# Side-chain swaps in a nanobody against a uracil-DNA glycosylase-like protein

The binder covers a largely hydrophobic surface of helices and strands on a uracil-DNA glycosylase-like domain-containing protein from Gammaproteobacteria. Every structure here is modelled, and every effect on binding comes from calculation rather than experiment.

Target: MLQPKIMLSVGRISAQSLLQTDTPVGRLRGRVHRFGEGQIPLVVTYHPAYLLRSPDQKAKAWDDLQLAVKTFSNLT

Starting nanobody: QVQLVESGGGLVQAGGSLRLSCAASGSISSINAMGWYRQAPGKERELVAAIMFGDVTNYADSVKGRFTISRDNAKNTVYLQMNSLKPEDTAVYYCNFIELPRGGVFYLLGNYWGKGTPVTVSS

This is the structural model for those sequences.
């Protein structure tokens, strides 16, 4: 099976299930996690529905996406 | 691979308007995030506006209320409507396209930049 080079998890349910944790997204985001046997880099960010209710967090979501992009560039 | 073609830049008087376009072509997933950056001479490139999955938009404070980012998914094109332009908006504007697959967990497929479109706002 093809292994993804990097993963971006969007929202609480996805992130908490993948990382098997109760830790909220606000504490999971902002850093690179490792997922599964392949130790695939995983970046966590907020779900769009949350951002619509919390506009002051939109910049953080963009920062998380840029972290994923930077990490991806290091893999290629 | 994705290719980006920027257009709409040029010379405009202060108070005027421009509409920048960035068209993405090639093999494209159904989901993407796109942004506009600008770089004035001697300054660092800065984020101007972004449109993310779920049509969540984000703007630099210096452009809020004057600039609007939007997109046409059928054309794989993102737009930046720039109103009430000021000389300090003078810069080369760059389109950034981040290719994502479908799903609640995204795999980053690619990160692409346009070559830039110059905008000059004269007083």
């Amino acid at each position: 099976m093809l292994q993804p080079k990097i993963m971006l998890s969007v929202g609480r349910i996805s992130a908490q299930s993948l990382l098997q944790t109760d830790t909220p997204v606000g504490r999971l985001r902002g850093r690179v996690h490792r997922f599964g046997e392949g130790q695939i880099p995983l970046v966590v960010t907020y779900h769009p529905a949350y951002l619509l209710r919390s506009p002051d967090q939109k910049a953080k979501a963009w920062d998380d996406l840029q972290l994923a992009v930077k990490t991806f560039s290091n893999l290629t | 691979q994705v290719q980006l073609v920027e257009s709409g830049g040029g010379l405009v008087q202060a108070g005027g308007s421009l509409r920048l376009s960035c068209a993405a072509s090639g093999s494209i997933s159904s989901i993407n995030a796109m942004g506009w950056y600008r770089q004035a001479p001697g300054k660092e490139r800065e984020l101007v506006a972004a449109i993310m999955f779920g049509d969540v938009t984000n703007y630099a404070d210096s452009v809020k209320g004057r600039f609007t980012i939007s997109r046409d998914n059928a054309k794989n094109t993102v737009y930046l409507q720039m109103n009430s332009l000021k000389p300090e908006d003078t810069a080369v504007y760059y389109c950034n396209f981040i290719e994502l697959p479908r799903g609640g967990v995204f795999y980053l497929l690619g990160n692409y930049w346009g070559k830039g479109t110059p905008v000059t706002v004269s007083s």

Numbering is sequential along each chain, not by an antibody scheme. Residues belong to the binder unless marked as the target's. Each mutant is built on, and compared with, the best so far, called the working design.

## F106V+L109V

What do smaller side chains at two CDR3 positions do?

Result: The pair is computed to be neutral and is not kept. F106 packs against target L8 and V10 and makes a backbone hydrogen bond with target L8. V106 lacks that bond and touches target I6 and L8, while position 109 gains target F72. Gains may offset losses.

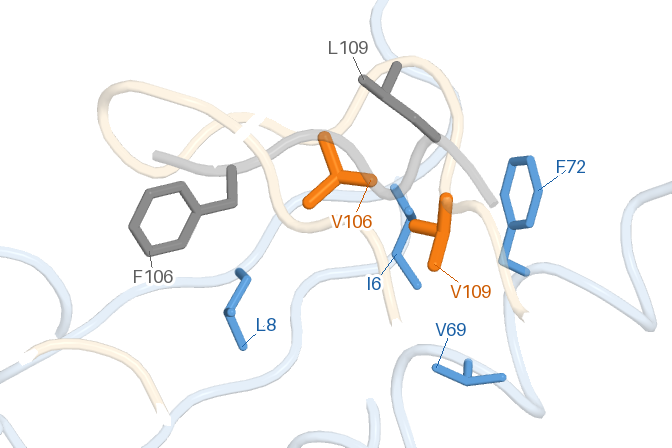
F106V+L109V near target I6, L8, V69 and F72, with the old binder laid onto the new pose, old side chains gray, new ones orange and target residues blue. The close-ups each come from a single predicted structure, whose polar contacts are dashed; the text counts only contacts that most of the models share.

## A33N

How does asparagine fare in place of this CDR1 alanine?

Result: The swap is computed to be favorable, giving a new working design. A33 only grazes target W62 and L65, whereas N33 rests against target L65. The longer side chain probably fills spare room, and I98 also gains target W62.

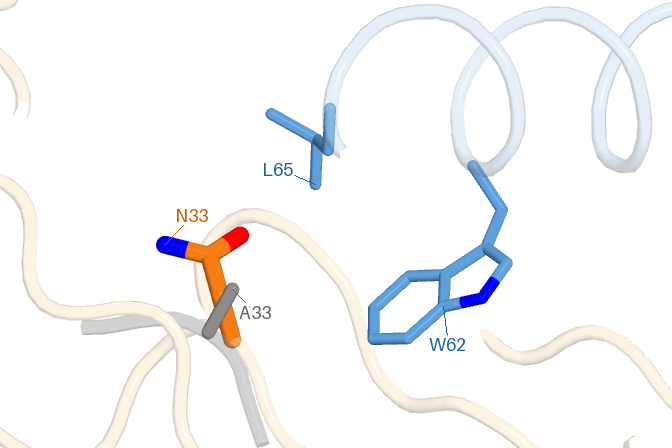
A33N beside target W62 and L65.

## G35Y

What happens when a CDR1 glycine becomes aromatic?

Result: Tyrosine is computed to be unfavorable, so glycine stays. G35 lies just within reach of target W62, and the mutant has no reliable pose. A rigid ring may be hard to accommodate here.

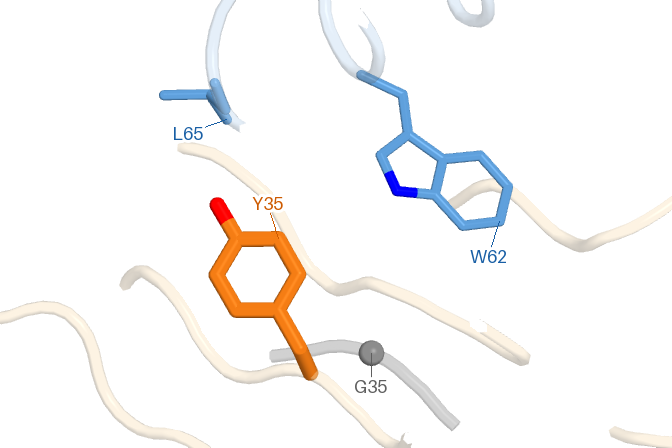
G35Y beside target W62 and L65.

## F53L

Can leucine stand in for this CDR2 phenylalanine?

Result: The calculation finds leucine unfavorable, and it is dropped. F53 lies against target V10 and P48, while the mutant cannot be placed with confidence. A flat ring may suit that patch better than a branched chain.

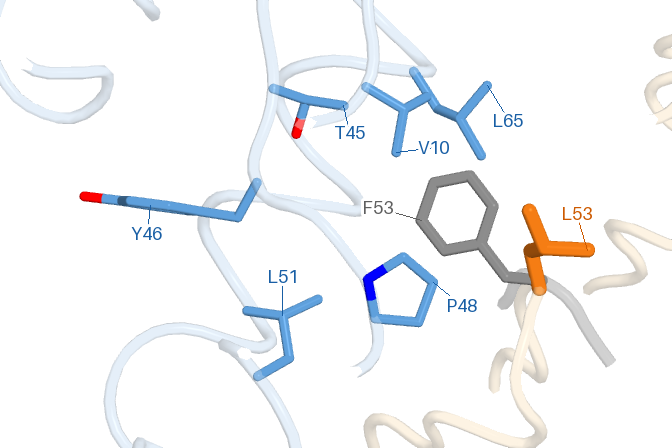
F53L near target V10, P48 and L51.

## I98Y+N111F

What do two added rings in CDR3 do?

Result: Together they are computed to be unfavorable and are discarded. I98 touches target W62 and V69, and N111 also meets target V69. Crowding is possible, but the mutant's pose is uncertain and neither swap can be singled out.

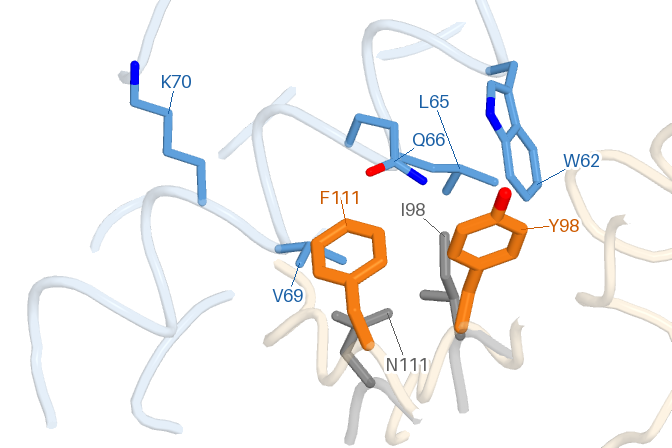
I98Y+N111F laid onto the earlier pose, near target W62, L65 and V69.

## M52T

How does a short, polar residue fare at this CDR2 position?

Result: Threonine is computed to be strongly unfavorable, and methionine remains. M52 spans target K58, A61, W62 and L65, but no dependable pose emerges for T52. A hydroxyl may be poorly suited to this mostly nonpolar site.

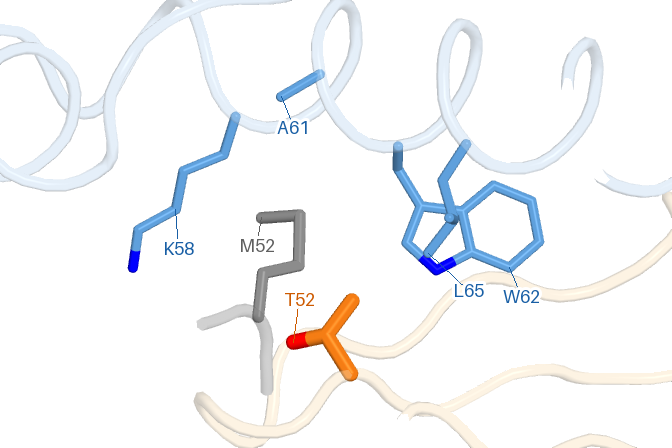
M52T near target K58, A61, W62 and L65.

## G35K+I51Y

What follows from lysine in CDR1 together with tyrosine in CDR2?

Result: The computed effect is negligible, and the working design stands. Both original residues skim target W62. K35 reaches target L65, while Y51 has no lasting contact. The pose shifts, and framework Y37 loses its hydrogen bond to target W62. In this pairing, at least, position 35 can hold a long, flexible side chain.

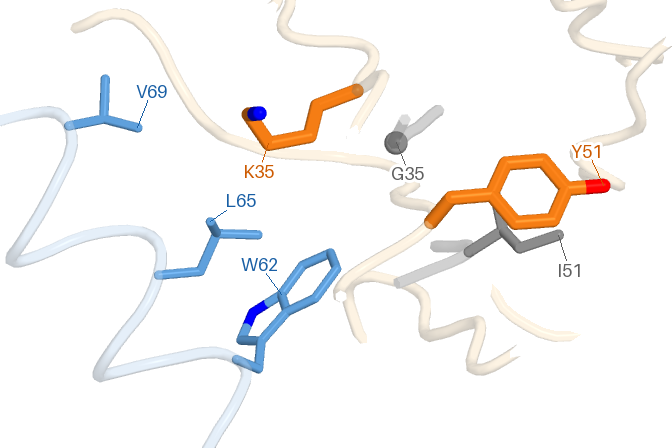
G35K+I51Y near target W62, L65 and V69.

## F53W

What does a larger ring do at position 53?

Result: Tryptophan is computed to be unfavorable and is set aside. Phenylalanine's fit against target V10 and P48 gives way to an uncertain pose, suggesting that aromatic character alone is not enough.

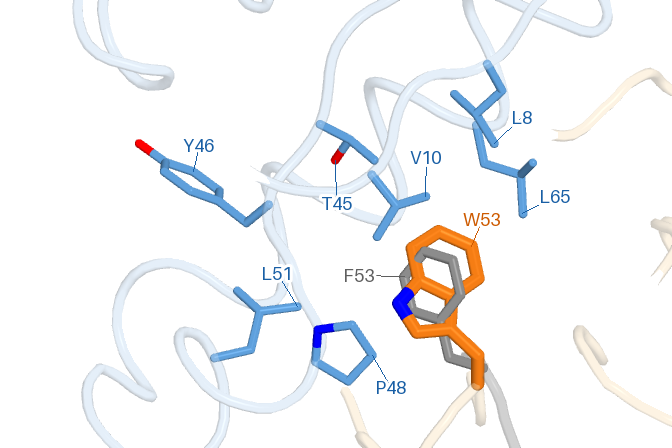
F53W near target V10, T45 and P48.

## M34L

Does exchanging one hydrophobic CDR1 residue for another matter?

Result: This swap is computed to be strongly favorable and joins the working design. Either side chain only brushes target W62, so direct contact does not explain the gain. The effect may be indirect: L109 picks up target V69 and F72, although F106 loses target V10 and its backbone bond to target L8.

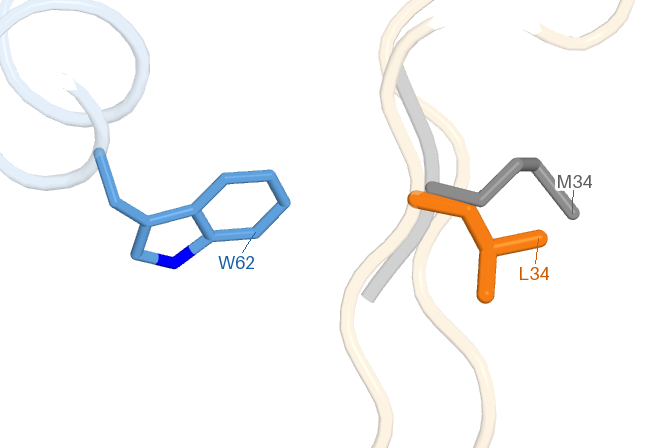
M34L beside target W62.

## M52F

How does a ring compare with methionine at position 52?

Result: The computed effect is strongly unfavorable, so M52 stays. F52 keeps target K58, A61 and W62 and adds target L65, but V56 loses target L52, and L109 loses target V69 and F72. The stiff ring may displace packing elsewhere.

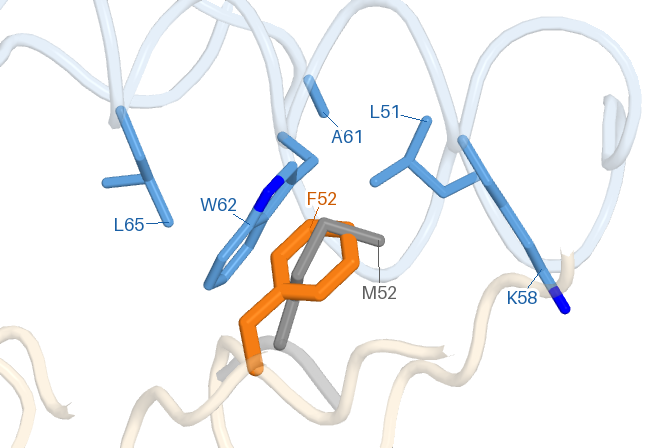
M52F among target K58, A61, W62 and L65.

## F53Y

What does adding a hydroxyl to F53 do?

Result: Tyrosine is computed to be strongly unfavorable and is not adopted. It retains target V10 and P48, adds target T45 and L65, and hydrogen-bonds to target T45 and the backbone of target Y46. Meanwhile M52 loses target K58, and V56 loses target L52. The new bonds may not repay the cost of burying a hydroxyl and disturbing neighbors.

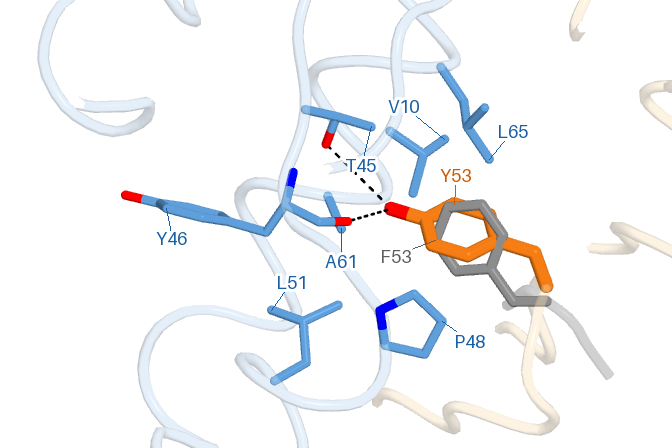
F53Y near target V10, T45, Y46 and P48.

## M52V

Can a small hydrophobic residue serve at position 52?

Result: Valine is computed to make little difference, and methionine is retained. V52 keeps target A61 and W62 and trades target K58 for target L65. Valine resembles threonine in shape, which suggests that threonine's trouble is polarity, though the two are tested on different working designs.

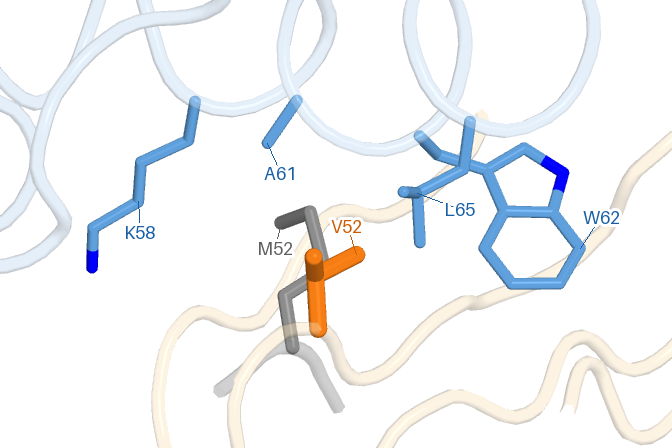
M52V near target K58, A61, W62 and L65.

## Y107W

What does tryptophan do at this CDR3 position?

Result: The swap is computed to be unfavorable and is left behind. Y107 hardly meets target P4 and I6, whereas W107 packs against target L2 and P4. Backbone bonds form with target L8 and V10, but L109 leaves target V69 and F72. These contacts do not clearly explain the decline.

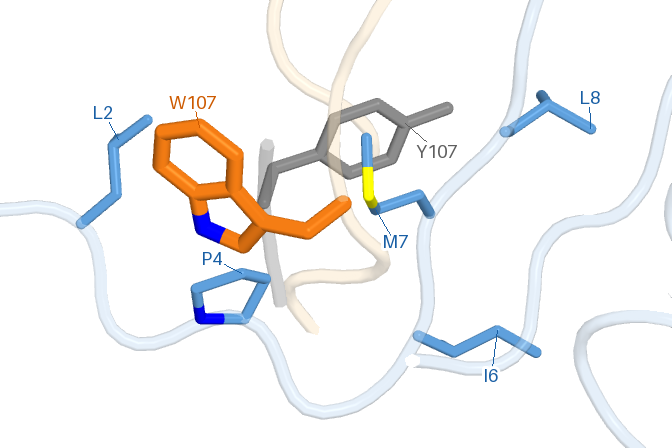
Y107W near target L2, P4 and I6.

## I98V

What happens when I98 is shortened by one carbon?

Result: Shortening is computed to be unfavorable, so isoleucine stays. I98 bridges target W62, L65 and V69, while V98 reaches only the last. The extra carbon probably helps cover this hydrophobic helix face.

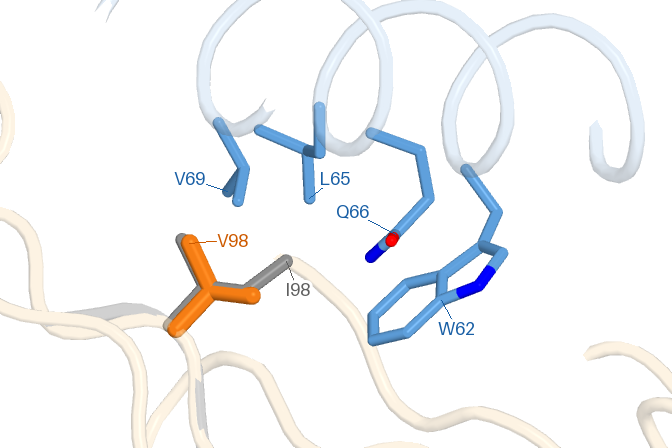
I98V near target W62, L65 and V69.

## L34M+P101R

What comes of restoring M34 while replacing a CDR3 proline with arginine?

Result: The pair is computed to be favorable and becomes the working design. Position 34 still only grazes target W62, and neither residue at 101 holds a steady contact. F106 regains target V10 and its backbone bond to target L8, while L109 loses target V69 and F72.

This mutant differs from the earlier A33N design only by P101R, which points to a benefit from that swap. Removing proline may let the loop settle differently.

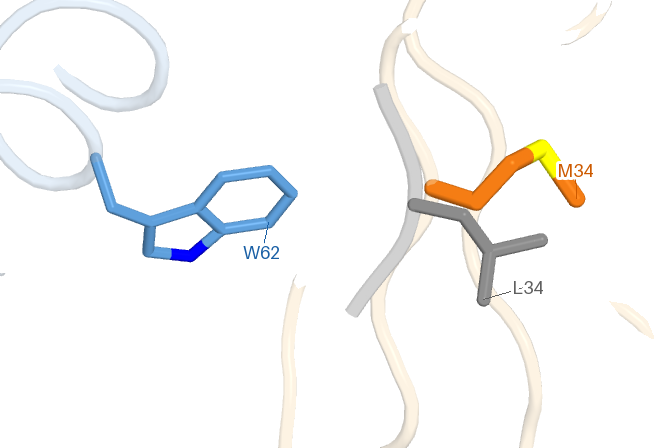
L34M, from L34M+P101R, beside target W62.

## F106Y

How does a hydroxyl fare on the ring at position 106?

Result: The computed outcome is essentially unchanged, and F106 stays. Both rings lie against target L8 and V10, with the backbone bond to target L8 intact. The hydroxyl appears to add little and cost little.

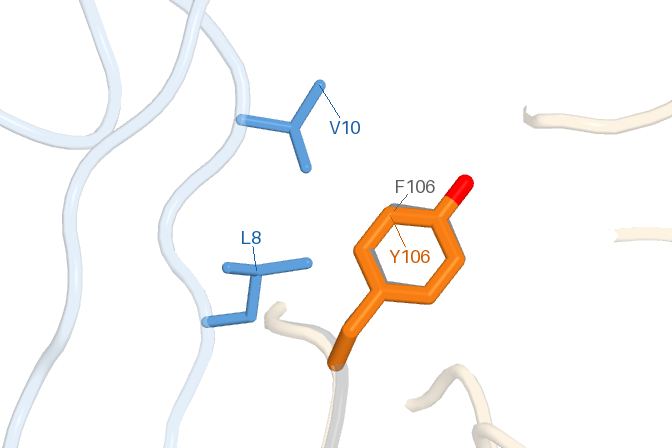
F106Y beside target L8 and V10.

## A50R

What does a long, charged side chain do at this CDR2 position?

Result: Arginine is computed to be strongly unfavorable and is rejected. Like alanine, it touches target W62, but Y37 loses its hydrogen bond to that tryptophan and N33 loses target L65. Bulk or charge probably disturbs a close fit.

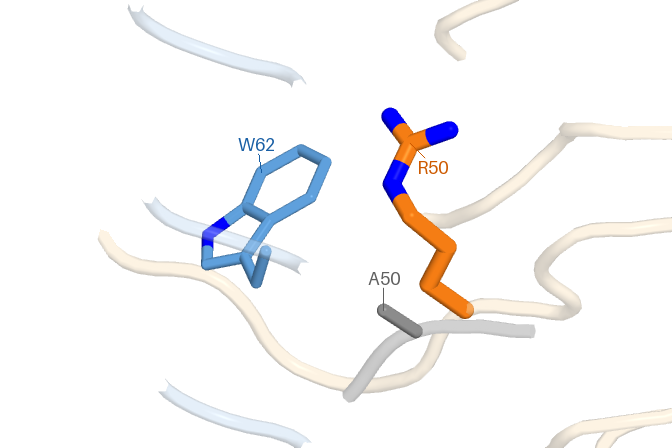
A50R beside target W62.

## F53G

What happens with no side chain at position 53?

Result: Glycine is computed to be unfavorable, so F53 remains. G53 loses target V10 and scarcely reaches target P48, probably leaving the hydrophobic patch uncovered.

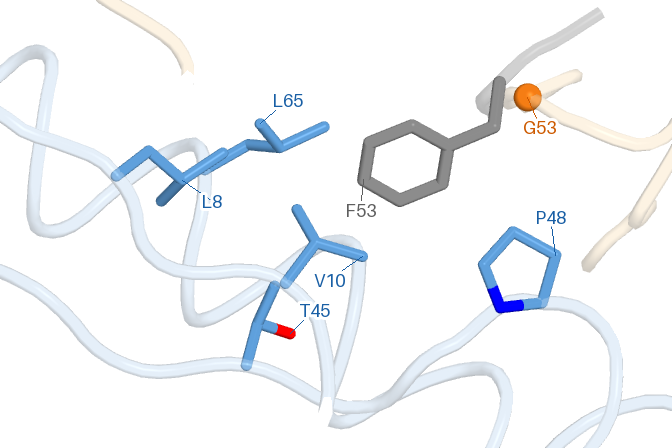
F53G near target V10 and P48.

## What this target wants

The best design overall carries A33N+P101R. Its modelled interface is confident, and its predicted binding is far better than that of the start.

Final nanobody: QVQLVESGGGLVQAGGSLRLSCAASGSISSINNMGWYRQAPGKERELVAAIMFGDVTNYADSVKGRFTISRDNAKNTVYLQMNSLKPEDTAVYYCNFIELRRGGVFYLLGNYWGKGTPVTVSS

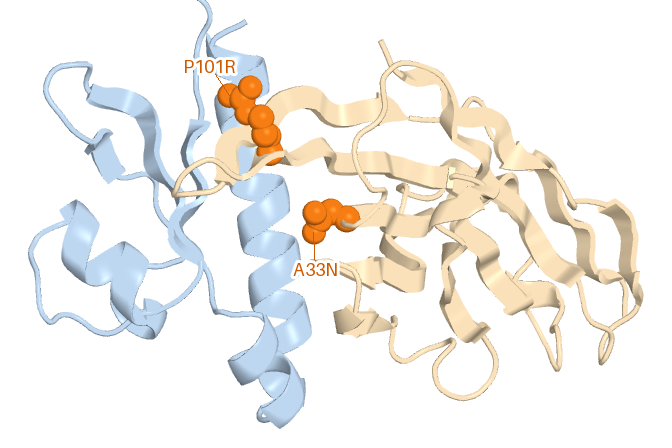
The final complex, with the target pale blue, the binder pale orange and the side chains changed by A33N+P101R as orange spheres.

On the helical face around target W62, L65 and V69, the predictions favor a small residue at 50, methionine or valine at 52, isoleucine at 98 and asparagine over alanine at 33. Framework Y37 and L47 also contact target W62. Against target V10 and P48, phenylalanine at 53 beats every alternative tried.

Along the target strand, the modelled CDR3 makes backbone bonds through residues 106 and 108, and either phenylalanine or tyrosine suits 106. Positions with little direct contact matter too: the predictions favor R101 alongside M34, and L34 when 101 is proline.

They disfavor tyrosine at 35, arginine at 50, threonine or phenylalanine at 52, valine at 98, tryptophan at 107 and the pair I98Y+N111F. Extra contacts or hydrogen bonds at a swapped residue do not by themselves improve predicted binding.